A Nanobody on the Alpha Amylase Inhibitor: Residue Changes at the Interface

The surface covered by the binder was largely β-sheet, with nearby loops, on the alpha amylase inhibitor from Actinokineospora globicatena. It offered aromatic rings, a histidine, polar asparagines and strand backbone available for pairing. The structures and the changes in binding described here are a computational model's predictions, not laboratory observations.

Target sequence: MMKTLRAVTATVVVAGGLIAGAAPAQALQNCFAWINGTKNAHATCNSGGGALHELEALAYCRNTNGSTFTVTGNTVTGVSSVSTASCPGSSVVYDKSYLLG

Starting nanobody, the first parent sequence: QVQLVESGGGLVQAGGSLRLSCAASGLTLSNAENGWFRQAPGKEREFVAAILGDGSINYADSVKGRFTISRDNSKNTQYLQMNSLKPEDTAVYYCAAIEFYDSSLKTGRVYWGQGTQVTVSS

Computed backbone of the complex, before any changes:
Amino acid sequence: MMKTLRAVTATVVVAGGLIAGAAPAQALQNCFAWINGTKNAHATCNSGGGALHELEALAYCRNTNGSTFTVTGNTVTGVSSVSTASCPGSSVVYDKSYLLG
Amino acid sequence: QVQLVESGGGLVQAGGSLRLSCAASGLTLSNAENGWFRQAPGKEREFVAAILGDGSINYADSVKGRFTISRDNSKNTQYLQMNSLKPEDTAVYYCAAIEFYDSSLKTGRVYWGQGTQVTVSS
């Protein structure tokens, strides 16, 4: 399955994109992420897909020196399952997203 | 069977206040992370407020200083006090309880209420 990055800020419009056709009925839908404390990003989906559709949270992490990196959370399937990505060591979460498979 | 039931939504003028309640059964709220999310038509469901497992409280930036989340363990009920309401707060508000299967907070399950409509008119 192909995984799709969902941007934290959705203000950028993809130029020239023309989307035609129906999404598969099995795709996970109504997905979102949130930050929990200083270390975790969580993600879940409310509808769509069966057990074969995958979701992973993304955490955007910042080191004490200001450099940044991302952490991909555990793979989950199914509606209402929660995936978690955790910033390691002394790094802290400053943003969130998710990947769909 | 876990059930979350929201109440307290309605129509209110800008600048007004509402208090949302979420009564839980089949799950003890103090053993879970508690939260509120909202969804306006055509938008993704977005985080509003949460009480974390360690008791700390997080708010979305758009509601800080105006909304207060709390929990009454004796009634197994969480609340969202919403003050200084703005038209952009109009949405269906959902309470959530999030159980994690292990202490590492990796994998969990979210339980949702059915939602309560909040409409803020100018």
């Amino acid at each position: 399955m192909m995984k799709t990055l969902r941007a934290v800020t959705a203000t950028v419009v993809v130029a020239g994109g023309l989307i035609a056709g129906a999404a598969p009925a099995q795709a996970l839908q109504n997905c979102f992420a949130w930050i929990n404390g200083t270390k975790n990003a969580h993600a879940t989906c409310n509808s769509g897909g069966g057990a074969l559709h995958e979701l992973e949270a993304l955490a955007y992490c910042r080191n004490t020196n200001g450099s940044t990196f991302t952490v991909t959370g555990n793979t989950v399937t199914g509606v209402s399952s929660v995936s978690t990505a955790s910033c390691p060591g002394s790094s802290v979460v400053y943003d969130k997203s998710y990947l769909l498979g | 069977q876990v059930q979350l039931v929201e109440s307290g939504g309605g129509l209110v003028q800008a600048g007004g206040s509402l208090r949302l309640s979420c009564a839980a059964s089949g799950l003890t709220l103090s053993n879970a992370e508690n939260g509120w999310f909202r969804q306006a038509p055509g938008k993704e469901r977005e985080f509003v407020a949460a009480i974390l497992g360690d008791g700390s409280i997080n708010y979305a930036d758009s509601v800080k200083g105006r909304f207060t989340i709390s929990r009454d363990n004796s009634k197994n009920t969480q609340y969202l006090q919403m003050n200084s309401l703005k038209p952009e707060d109009t949405a269906v508000y959902y309470c959530a309880a999030i159980e994690f299967y292990d202490s590492s907070l990796k994998t969990g399950r979210v339980y949702w209420g059915q939602g309560t409509q909040v409409t803020v008119s100018s």

Residues were numbered sequentially along each chain, not by an antibody scheme. In the starting model, the binder's framework residues Phe37, Arg45, Phe47 and Trp112 lay around target Phe32 and Trp34. Glu33 in CDR1 and Leu52 in CDR2 met target Asn36. In CDR3, Ile98 lay against target Trp34 and Phe100 against target His42, while the stretch from 105 to 110 ran along target Ser80, Val82 and Thr84, largely through backbone hydrogen bonds. Each mutant was ranked by predicted binding against the parent sequence, meaning the best design so far.

1. The first mutant combined p.Glu33Arg in CDR1 with p.Phe100Leu in CDR3. It ranked far lower, so the parent sequence was kept. Glu33 had hydrogen-bonded to target Asn36, and Phe100 had lain against target His42. The mutant's model was too uncertain to show what replaced them. Reversing a charge and removing an aromatic ring may each have done harm, but the pair cannot be separated.

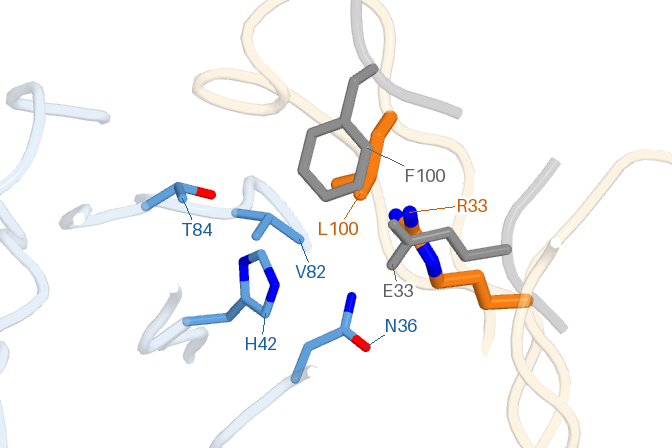
Close-up of p.Glu33Arg and p.Phe100Leu near target Asn36, His42, Val82 and Thr84, with old side chains gray, new ones orange and target residues blue. Dashes in these pictures mark polar contacts in a single prediction; the discussion ignores those that don't recur across predictions.

2. Next came p.Lys106Gln with p.Val110Leu, both in CDR3. This mutant also ranked far lower, and the parent sequence stood. Lys106 had been held to target Thr84 by backbone hydrogen bonds. Val110 had touched target Thr44, Ser80 and Val82 and paired with Ser80 through its backbone. No reliable new contacts could be read. Leucine's larger side chain may have fitted poorly at 110, though the change at 106 could also have contributed.

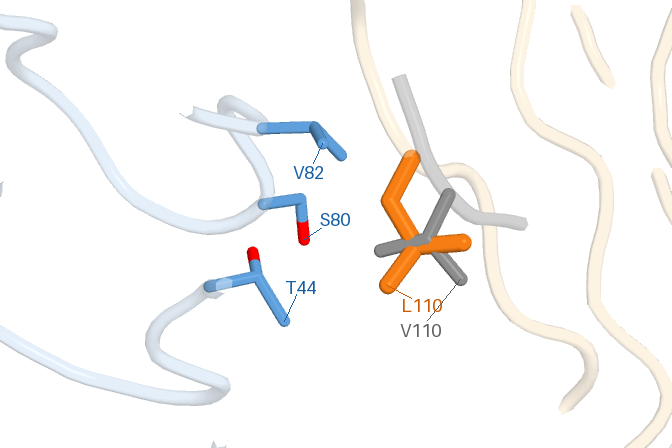
Close-up of p.Val110Leu beside target Thr44, Ser80 and Val82.

3. The changes p.Phe100Asn and p.Lys106Ala were tried together in CDR3, and the mutant ranked far lower; the parent sequence was retained. Phe100 had covered target His42, and Lys106 had bonded to target Thr84 through its backbone. The predicted structure of the mutant did not settle. Small, polar asparagine was probably a weak substitute for an aromatic ring at 100, but the alanine came with it and may share the blame.

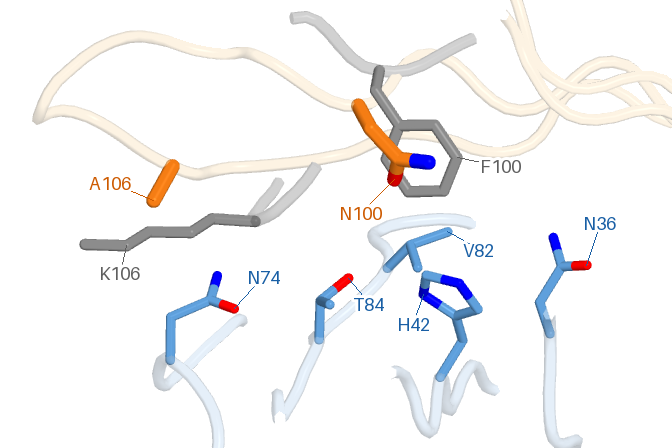
Close-up of p.Phe100Asn and p.Lys106Ala near target Asn36, His42, Asn74, Val82 and Thr84.

4. With p.Glu33Asp in CDR1 and p.Gly108Ala in CDR3, the mutant ranked far lower and was set aside. Glu33 had hydrogen-bonded to target Asn36, while Gly108 had paired backbone to backbone with target Val82. The mutant's contacts could not be read with confidence. Aspartate kept the charge on a shorter side chain, and alanine added a side chain where there had been none; either difference in size may have mattered.

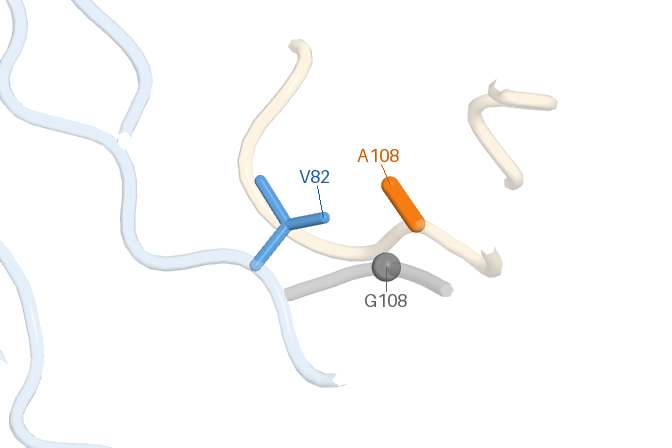
Close-up of p.Gly108Ala beside target Val82.

5. Two neighbouring CDR3 residues changed in p.Leu105Phe and p.Lys106Leu, and the mutant ranked level with the parent sequence, which was kept. Leu105 had given a backbone hydrogen bond to target Thr84; Phe105 made only slight contact there. Leu106 kept a backbone hydrogen bond to Thr84 and laid its side chain against the same residue. A positive charge at 106 may therefore not have been essential, unless the two changes offset each other.

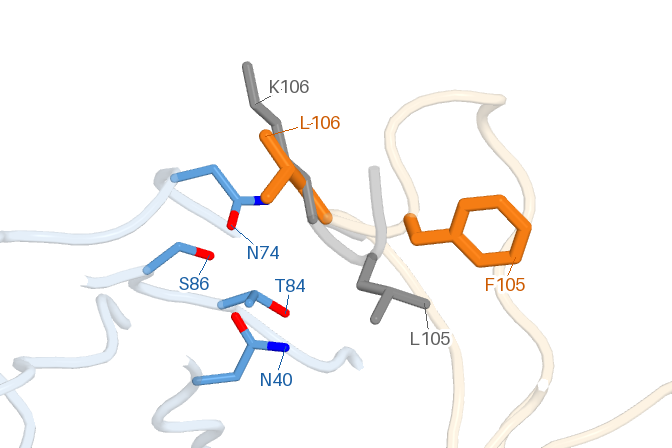
Close-up of p.Leu105Phe and p.Lys106Leu near target Asn40, Asn74, Thr84 and Ser86.

6. The pair p.Asn58Arg, in CDR2, and p.Phe100Met, in CDR3, gave a mutant that ranked far lower. The parent sequence did not change. Asn58 had lightly touched target Ile35, Asn36 and Gly37, and Phe100 had lain against target His42. The model gave no dependable view of the replacements. Arginine was larger and charged, and methionine lacked an aromatic ring, so both changes remained plausible causes.

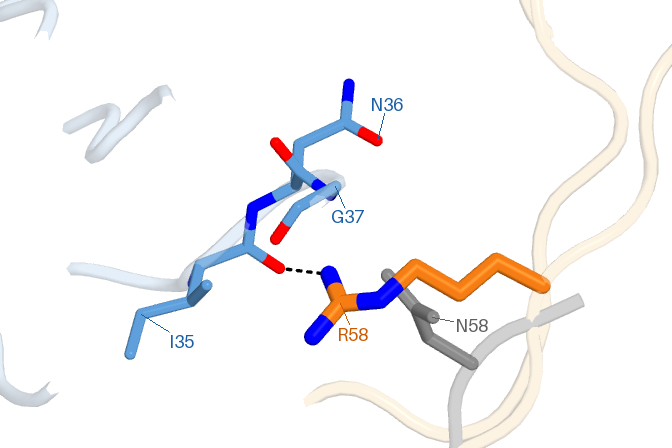
Close-up of p.Asn58Arg beside target Ile35, Asn36 and Gly37.

7. In CDR3, p.Lys106Arg was joined by p.Arg109His. The mutant ranked higher and became the new parent sequence. Arg106 retained a backbone hydrogen bond to target Thr84 and added side-chain contact with it. Where Arg109 had only brushed target Ser80 and Val82, His109 rested more firmly against Ser80. These fuller contacts may explain the gain, which belonged to the pair and not to either change alone.

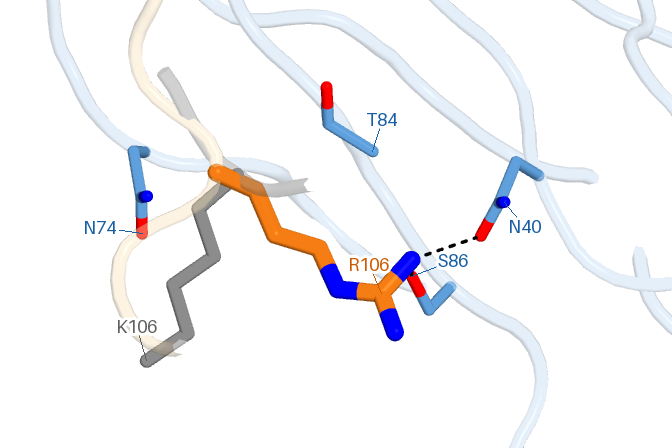
Close-up of p.Lys106Arg near target Asn40, Asn74, Thr84 and Ser86.

8. The changes p.Asn34Leu, in CDR1, and p.His109Leu, in CDR3, were made on that new parent sequence, and the mutant ranked far lower. It was not carried forward. Neither Asn34 nor Leu34 held a lasting contact with the target, and Leu109 still lay against target Ser80, as His109 had. The contacts therefore did not explain the large drop.

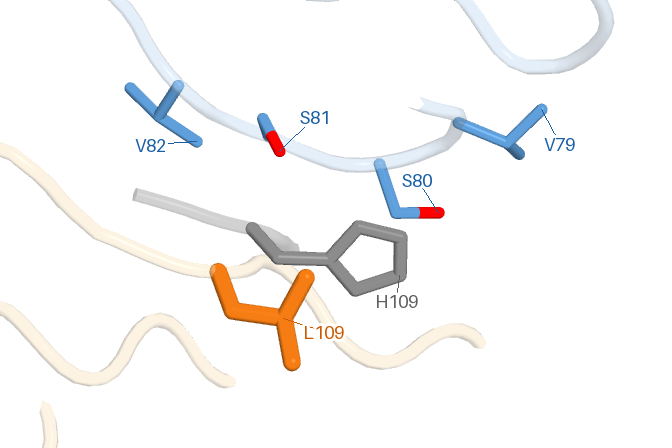
Close-up of p.His109Leu near target Val79, Ser80, Ser81 and Val82.

9. A mutant carrying p.Leu52Tyr in CDR2 and p.Gly108Ser in CDR3 ranked far lower, leaving the parent sequence in place. Leu52 had sat against target Asn36, and Gly108 had paired with the backbone of target Val82. What followed was unclear, because the mutant's pose was unreliable. Both new side chains were larger than the old ones, which may have caused crowding at one site or both.

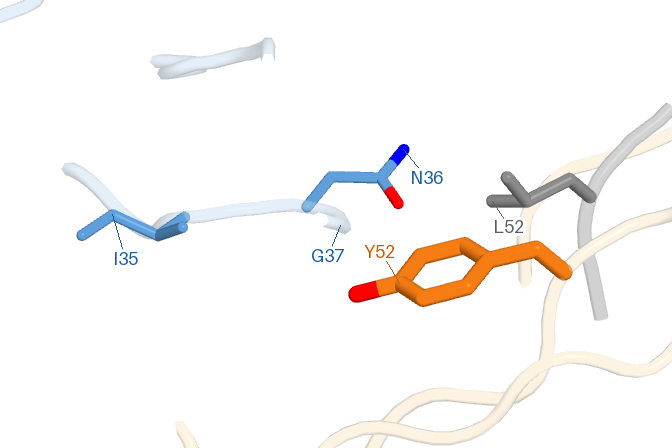
Close-up of p.Leu52Tyr beside target Ile35, Asn36 and Gly37.

10. When p.Leu105Gly and p.Arg106Lys were combined in CDR3, the ranking was essentially unchanged, and the parent sequence was kept. Leu105 had made slight contact with target Asn74; Gly105 made similarly slight contact with target Thr84. Lys106 preserved the backbone hydrogen bond to Thr84 but not the side-chain contact made by Arg106. Since glycine has no side chain, the one at 105 may have contributed little.

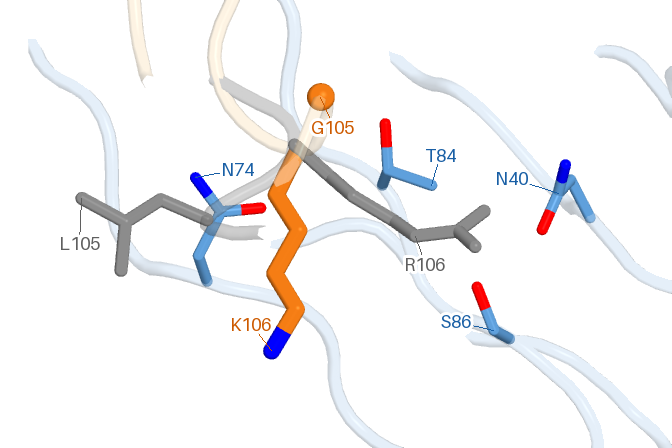
Close-up of p.Leu105Gly and p.Arg106Lys near target Asn40, Asn74, Thr84 and Ser86.

11. The adjacent CDR3 changes p.Gly108Lys and p.His109Leu produced a mutant that ranked far lower, so the parent sequence remained. Gly108 had paired through its backbone with target Val82, and His109 had rested against target Ser80. Neither contact could be followed into the mutant, whose model was uncertain. Lysine's long, charged side chain may have been hard to fit where glycine had been, although leucine was changed in at the same time.

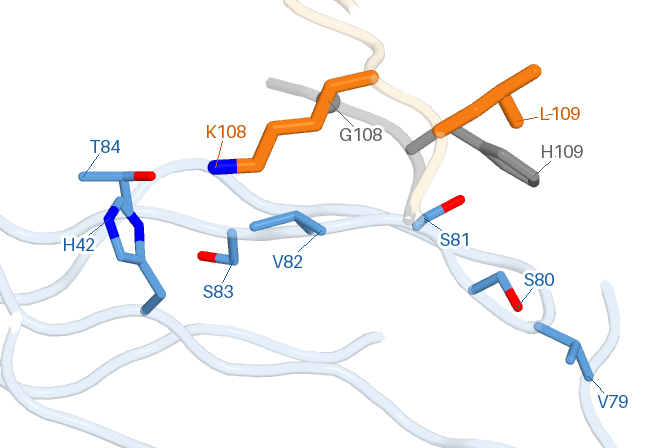
Close-up of p.Gly108Lys and p.His109Leu laid onto the earlier design's pose, with target His42, Val79, Ser80, Ser81, Val82, Ser83 and Thr84.

12. For p.Thr107Ser with p.His109Leu, again in CDR3, the mutant ranked lower, a plain loss but not a large one. The parent sequence was kept. Ser107 touched target Asn74, Val76 and Val82 as lightly as Thr107 had, and Leu109 still met target Ser80. Arg106 even gained a backbone hydrogen bond to target Asn74. Nothing in these contacts accounted for the fall.

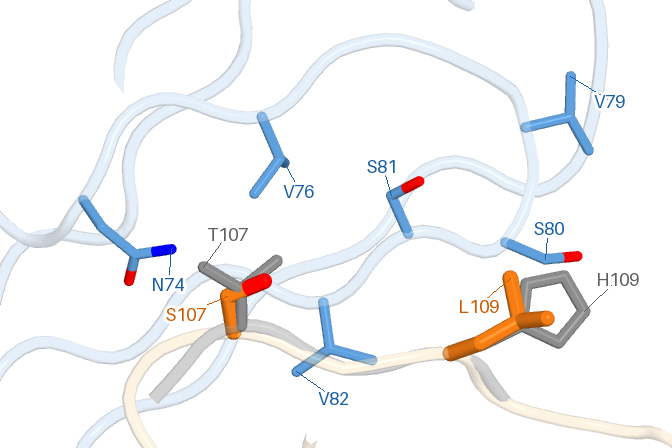
Close-up of p.Thr107Ser and p.His109Leu near target Asn74, Val76, Val79, Ser80, Ser81 and Val82.

13. Side by side in CDR2, p.Leu52Asp and p.Gly53Pro made a mutant that ranked higher and became the parent sequence. Leu52 had only lain against target Asn36, whereas Asp52 hydrogen-bonded to it. Position 53 had no lasting target contact before or after. Elsewhere, the side chain of Asn58 gained a hydrogen bond to the backbone of target Gly37, and Ile98 reached target Val82. A polar, charged side chain probably suited Asn36 better than leucine, but proline's share was unknown.

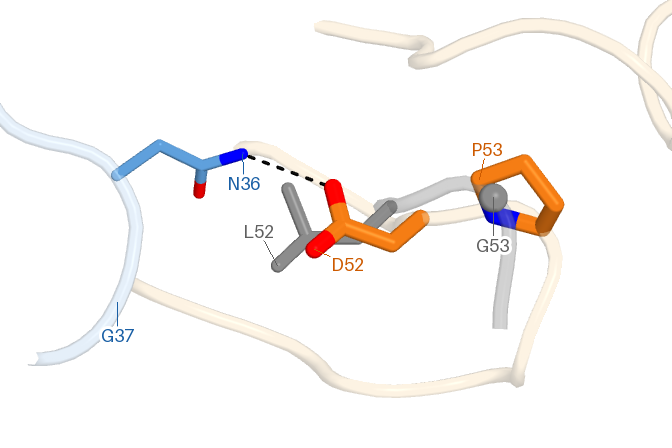
Close-up of p.Leu52Asp and p.Gly53Pro beside target Asn36 and Gly37.

14. Then p.Asp52Gln, in CDR2, was paired with p.Ile98Arg, in CDR3; the mutant ranked far lower and was dropped. Gln52 only grazed target Asn36, losing the hydrogen bond of Asp52. Arg98 kept contact with target Val82 but lost target Trp34. Phe47 and Asn58 gained contacts around Asn36, yet Asn58 lost its bond to the Gly37 backbone and Phe100 its contact with His42. Charged arginine may have suited the Trp34 site less well than nonpolar isoleucine.

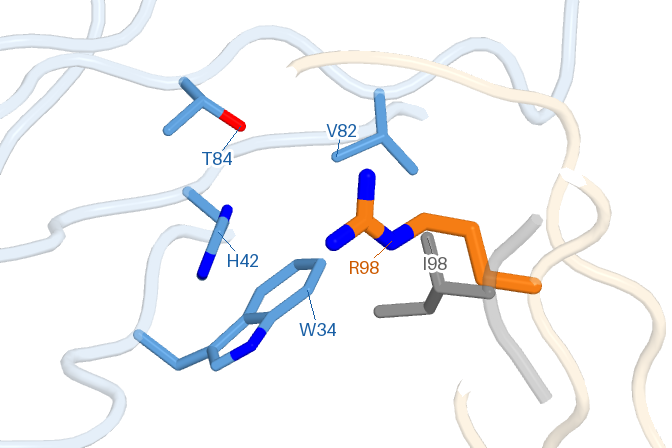
Close-up of p.Ile98Arg near target Trp34, His42, Val82 and Thr84.

15. The mutant with p.Asp102Gly and p.His109Leu, both in CDR3, ranked about level, so the parent sequence was unchanged. Position 102 held no lasting target contact in either version, and Leu109 stayed against target Ser80. Thr107 gained a hydrogen bond to target Asn74 but lost contact with Val76, and Ile98 and Val110 each lost a contact. In this pairing, nonpolar leucine could apparently stand in for histidine at 109.

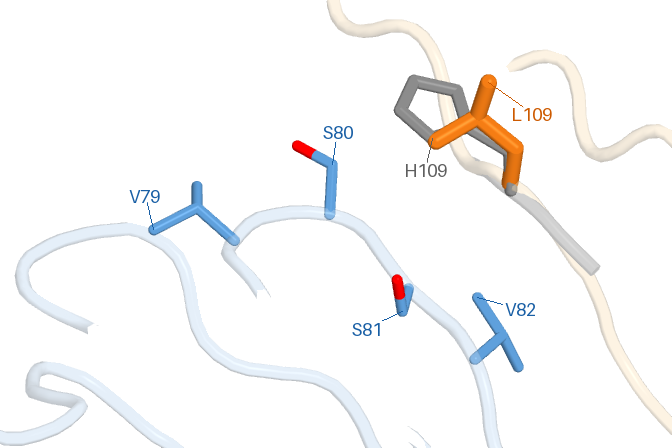
Close-up of p.His109Leu near target Val79, Ser80, Ser81 and Val82.

16. Two more CDR3 changes, p.Thr107Ile and p.Val110Pro, gave a mutant that ranked far lower, and the parent sequence was retained. Thr107 had touched target Asn74 and Val76. Val110 had lain against target Thr44, Ser80 and Val82 while pairing with the Ser80 backbone. The mutant's arrangement could not be trusted. Proline restricts the backbone, which may have disturbed this pairing, though isoleucine's part could not be excluded.

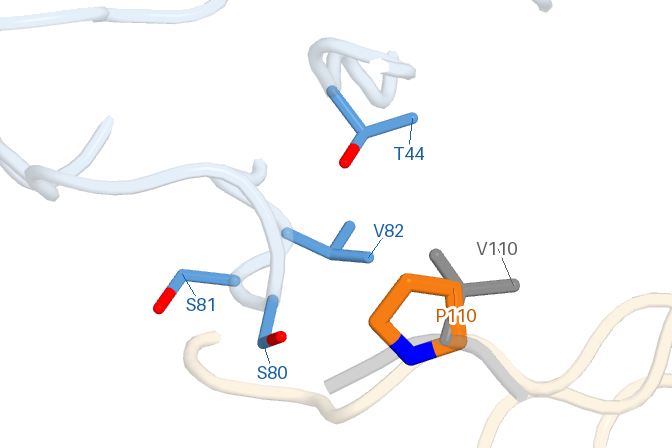
Close-up of p.Val110Pro near target Thr44, Ser80, Ser81 and Val82.

17. With p.Asn58Leu in CDR2 and p.Gly108Asn in CDR3, the mutant ranked far lower and went no further. The side chain of Asn58 had hydrogen-bonded to target Asn36 and to the backbone of target Gly37; Gly108 had paired with the Val82 backbone. The new contacts were not resolved. Leucine's side chain cannot hydrogen-bond, a likely handicap at 58, while asparagine at 108 may have added its own cost.

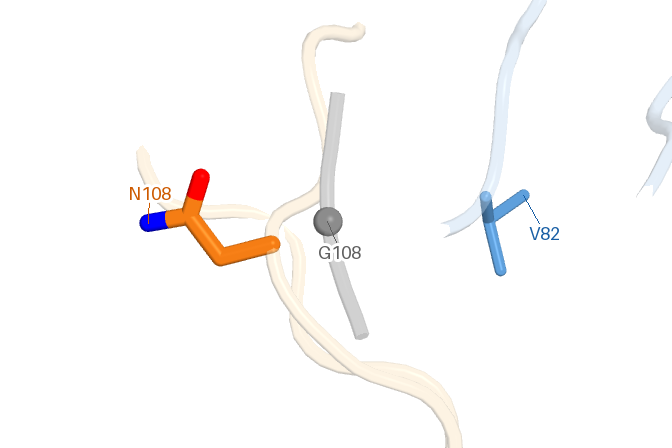
Close-up of p.Gly108Asn beside target Val82.

18. The last mutant joined p.Phe100Tyr to p.Leu105Gly in CDR3. It ranked higher and replaced the parent sequence. Tyr100 stayed against target His42 and also hydrogen-bonded to it. Leu105 had touched target Asn74; Gly105 instead made a backbone hydrogen bond to target Thr84. Asn58 lost its bond to the Gly37 backbone, and Ile98 its contact with Val82. Tyrosine kept the aromatic ring and added a polar hydroxyl, a plausible source of the gain, though glycine arrived with it.

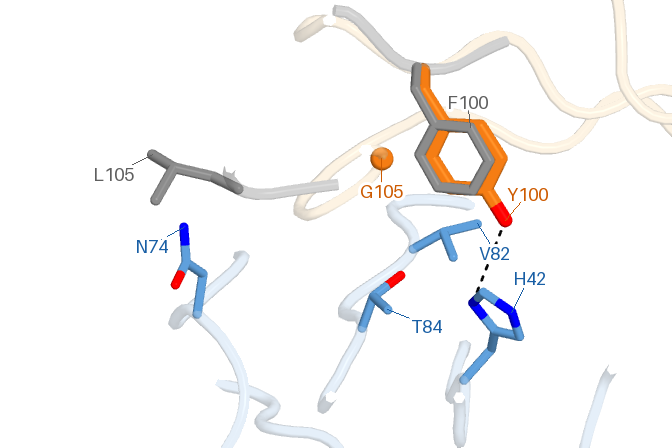
Close-up of p.Phe100Tyr and p.Leu105Gly near target His42, Asn74, Val82 and Thr84.

That last parent sequence was the best design overall, and it ranked far higher than the starting nanobody. It combined the changes at 106 and 109, then 52 and 53, then 100 and 105.

Final sequence: QVQLVESGGGLVQAGGSLRLSCAASGLTLSNAENGWFRQAPGKEREFVAAIDPDGSINYADSVKGRFTISRDNSKNTQYLQMNSLKPEDTAVYYCAAIEYYDSSGRTGHVYWGQGTQVTVSS

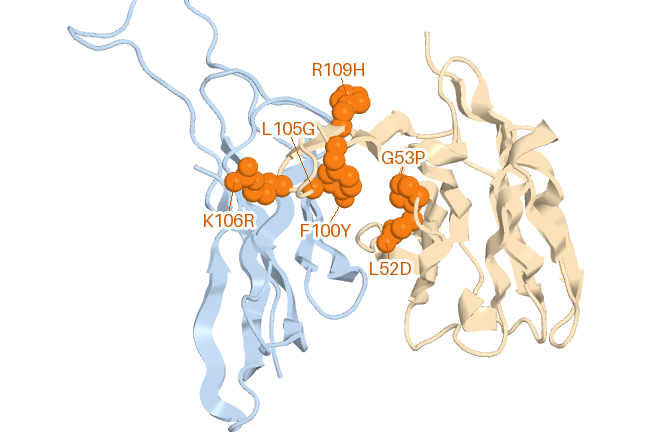
The whole final complex, with the target pale blue, the binder pale orange and the side chains that differ from the start shown as orange spheres.

What this target wanted from a binder, as far as the predictions showed, was a different chemistry at each part of the surface. Around target Phe32 and Trp34, the model relied on binder Phe37, Phe47 and Trp112, which were never varied, and on nonpolar Ile98; the one mutant with arginine at 98 ranked far lower. Around target Asn36, the predictions favored polar or acidic side chains: Glu33, Asp52 and Asn58. Both replacements tried at 33 and both at 58 sat in mutants that ranked far lower.

Opposite target His42, they favored an aromatic side chain at 100, with tyrosine in the best design; leucine, asparagine and methionine appeared only in far lower-ranked pairs. Along target Ser80, Val82 and Thr84, they favored a backbone free to pair. Glycine at 108 was the most consistent case, since alanine, serine, lysine and asparagine all accompanied large losses. Valine at 110 looked similar, with leucine and proline both in failing pairs.

Other positions were more forgiving. Position 105 accepted phenylalanine or glycine without loss, and 106 accepted leucine, lysine or arginine, though glutamine and alanine there came with large losses. Leucine at 109 gave mixed results. The predictions advised against bulk at 108, charge at 98 and loss of the ring at 100. Nearly every lesson keeps some doubt, because every mutant carried two changes.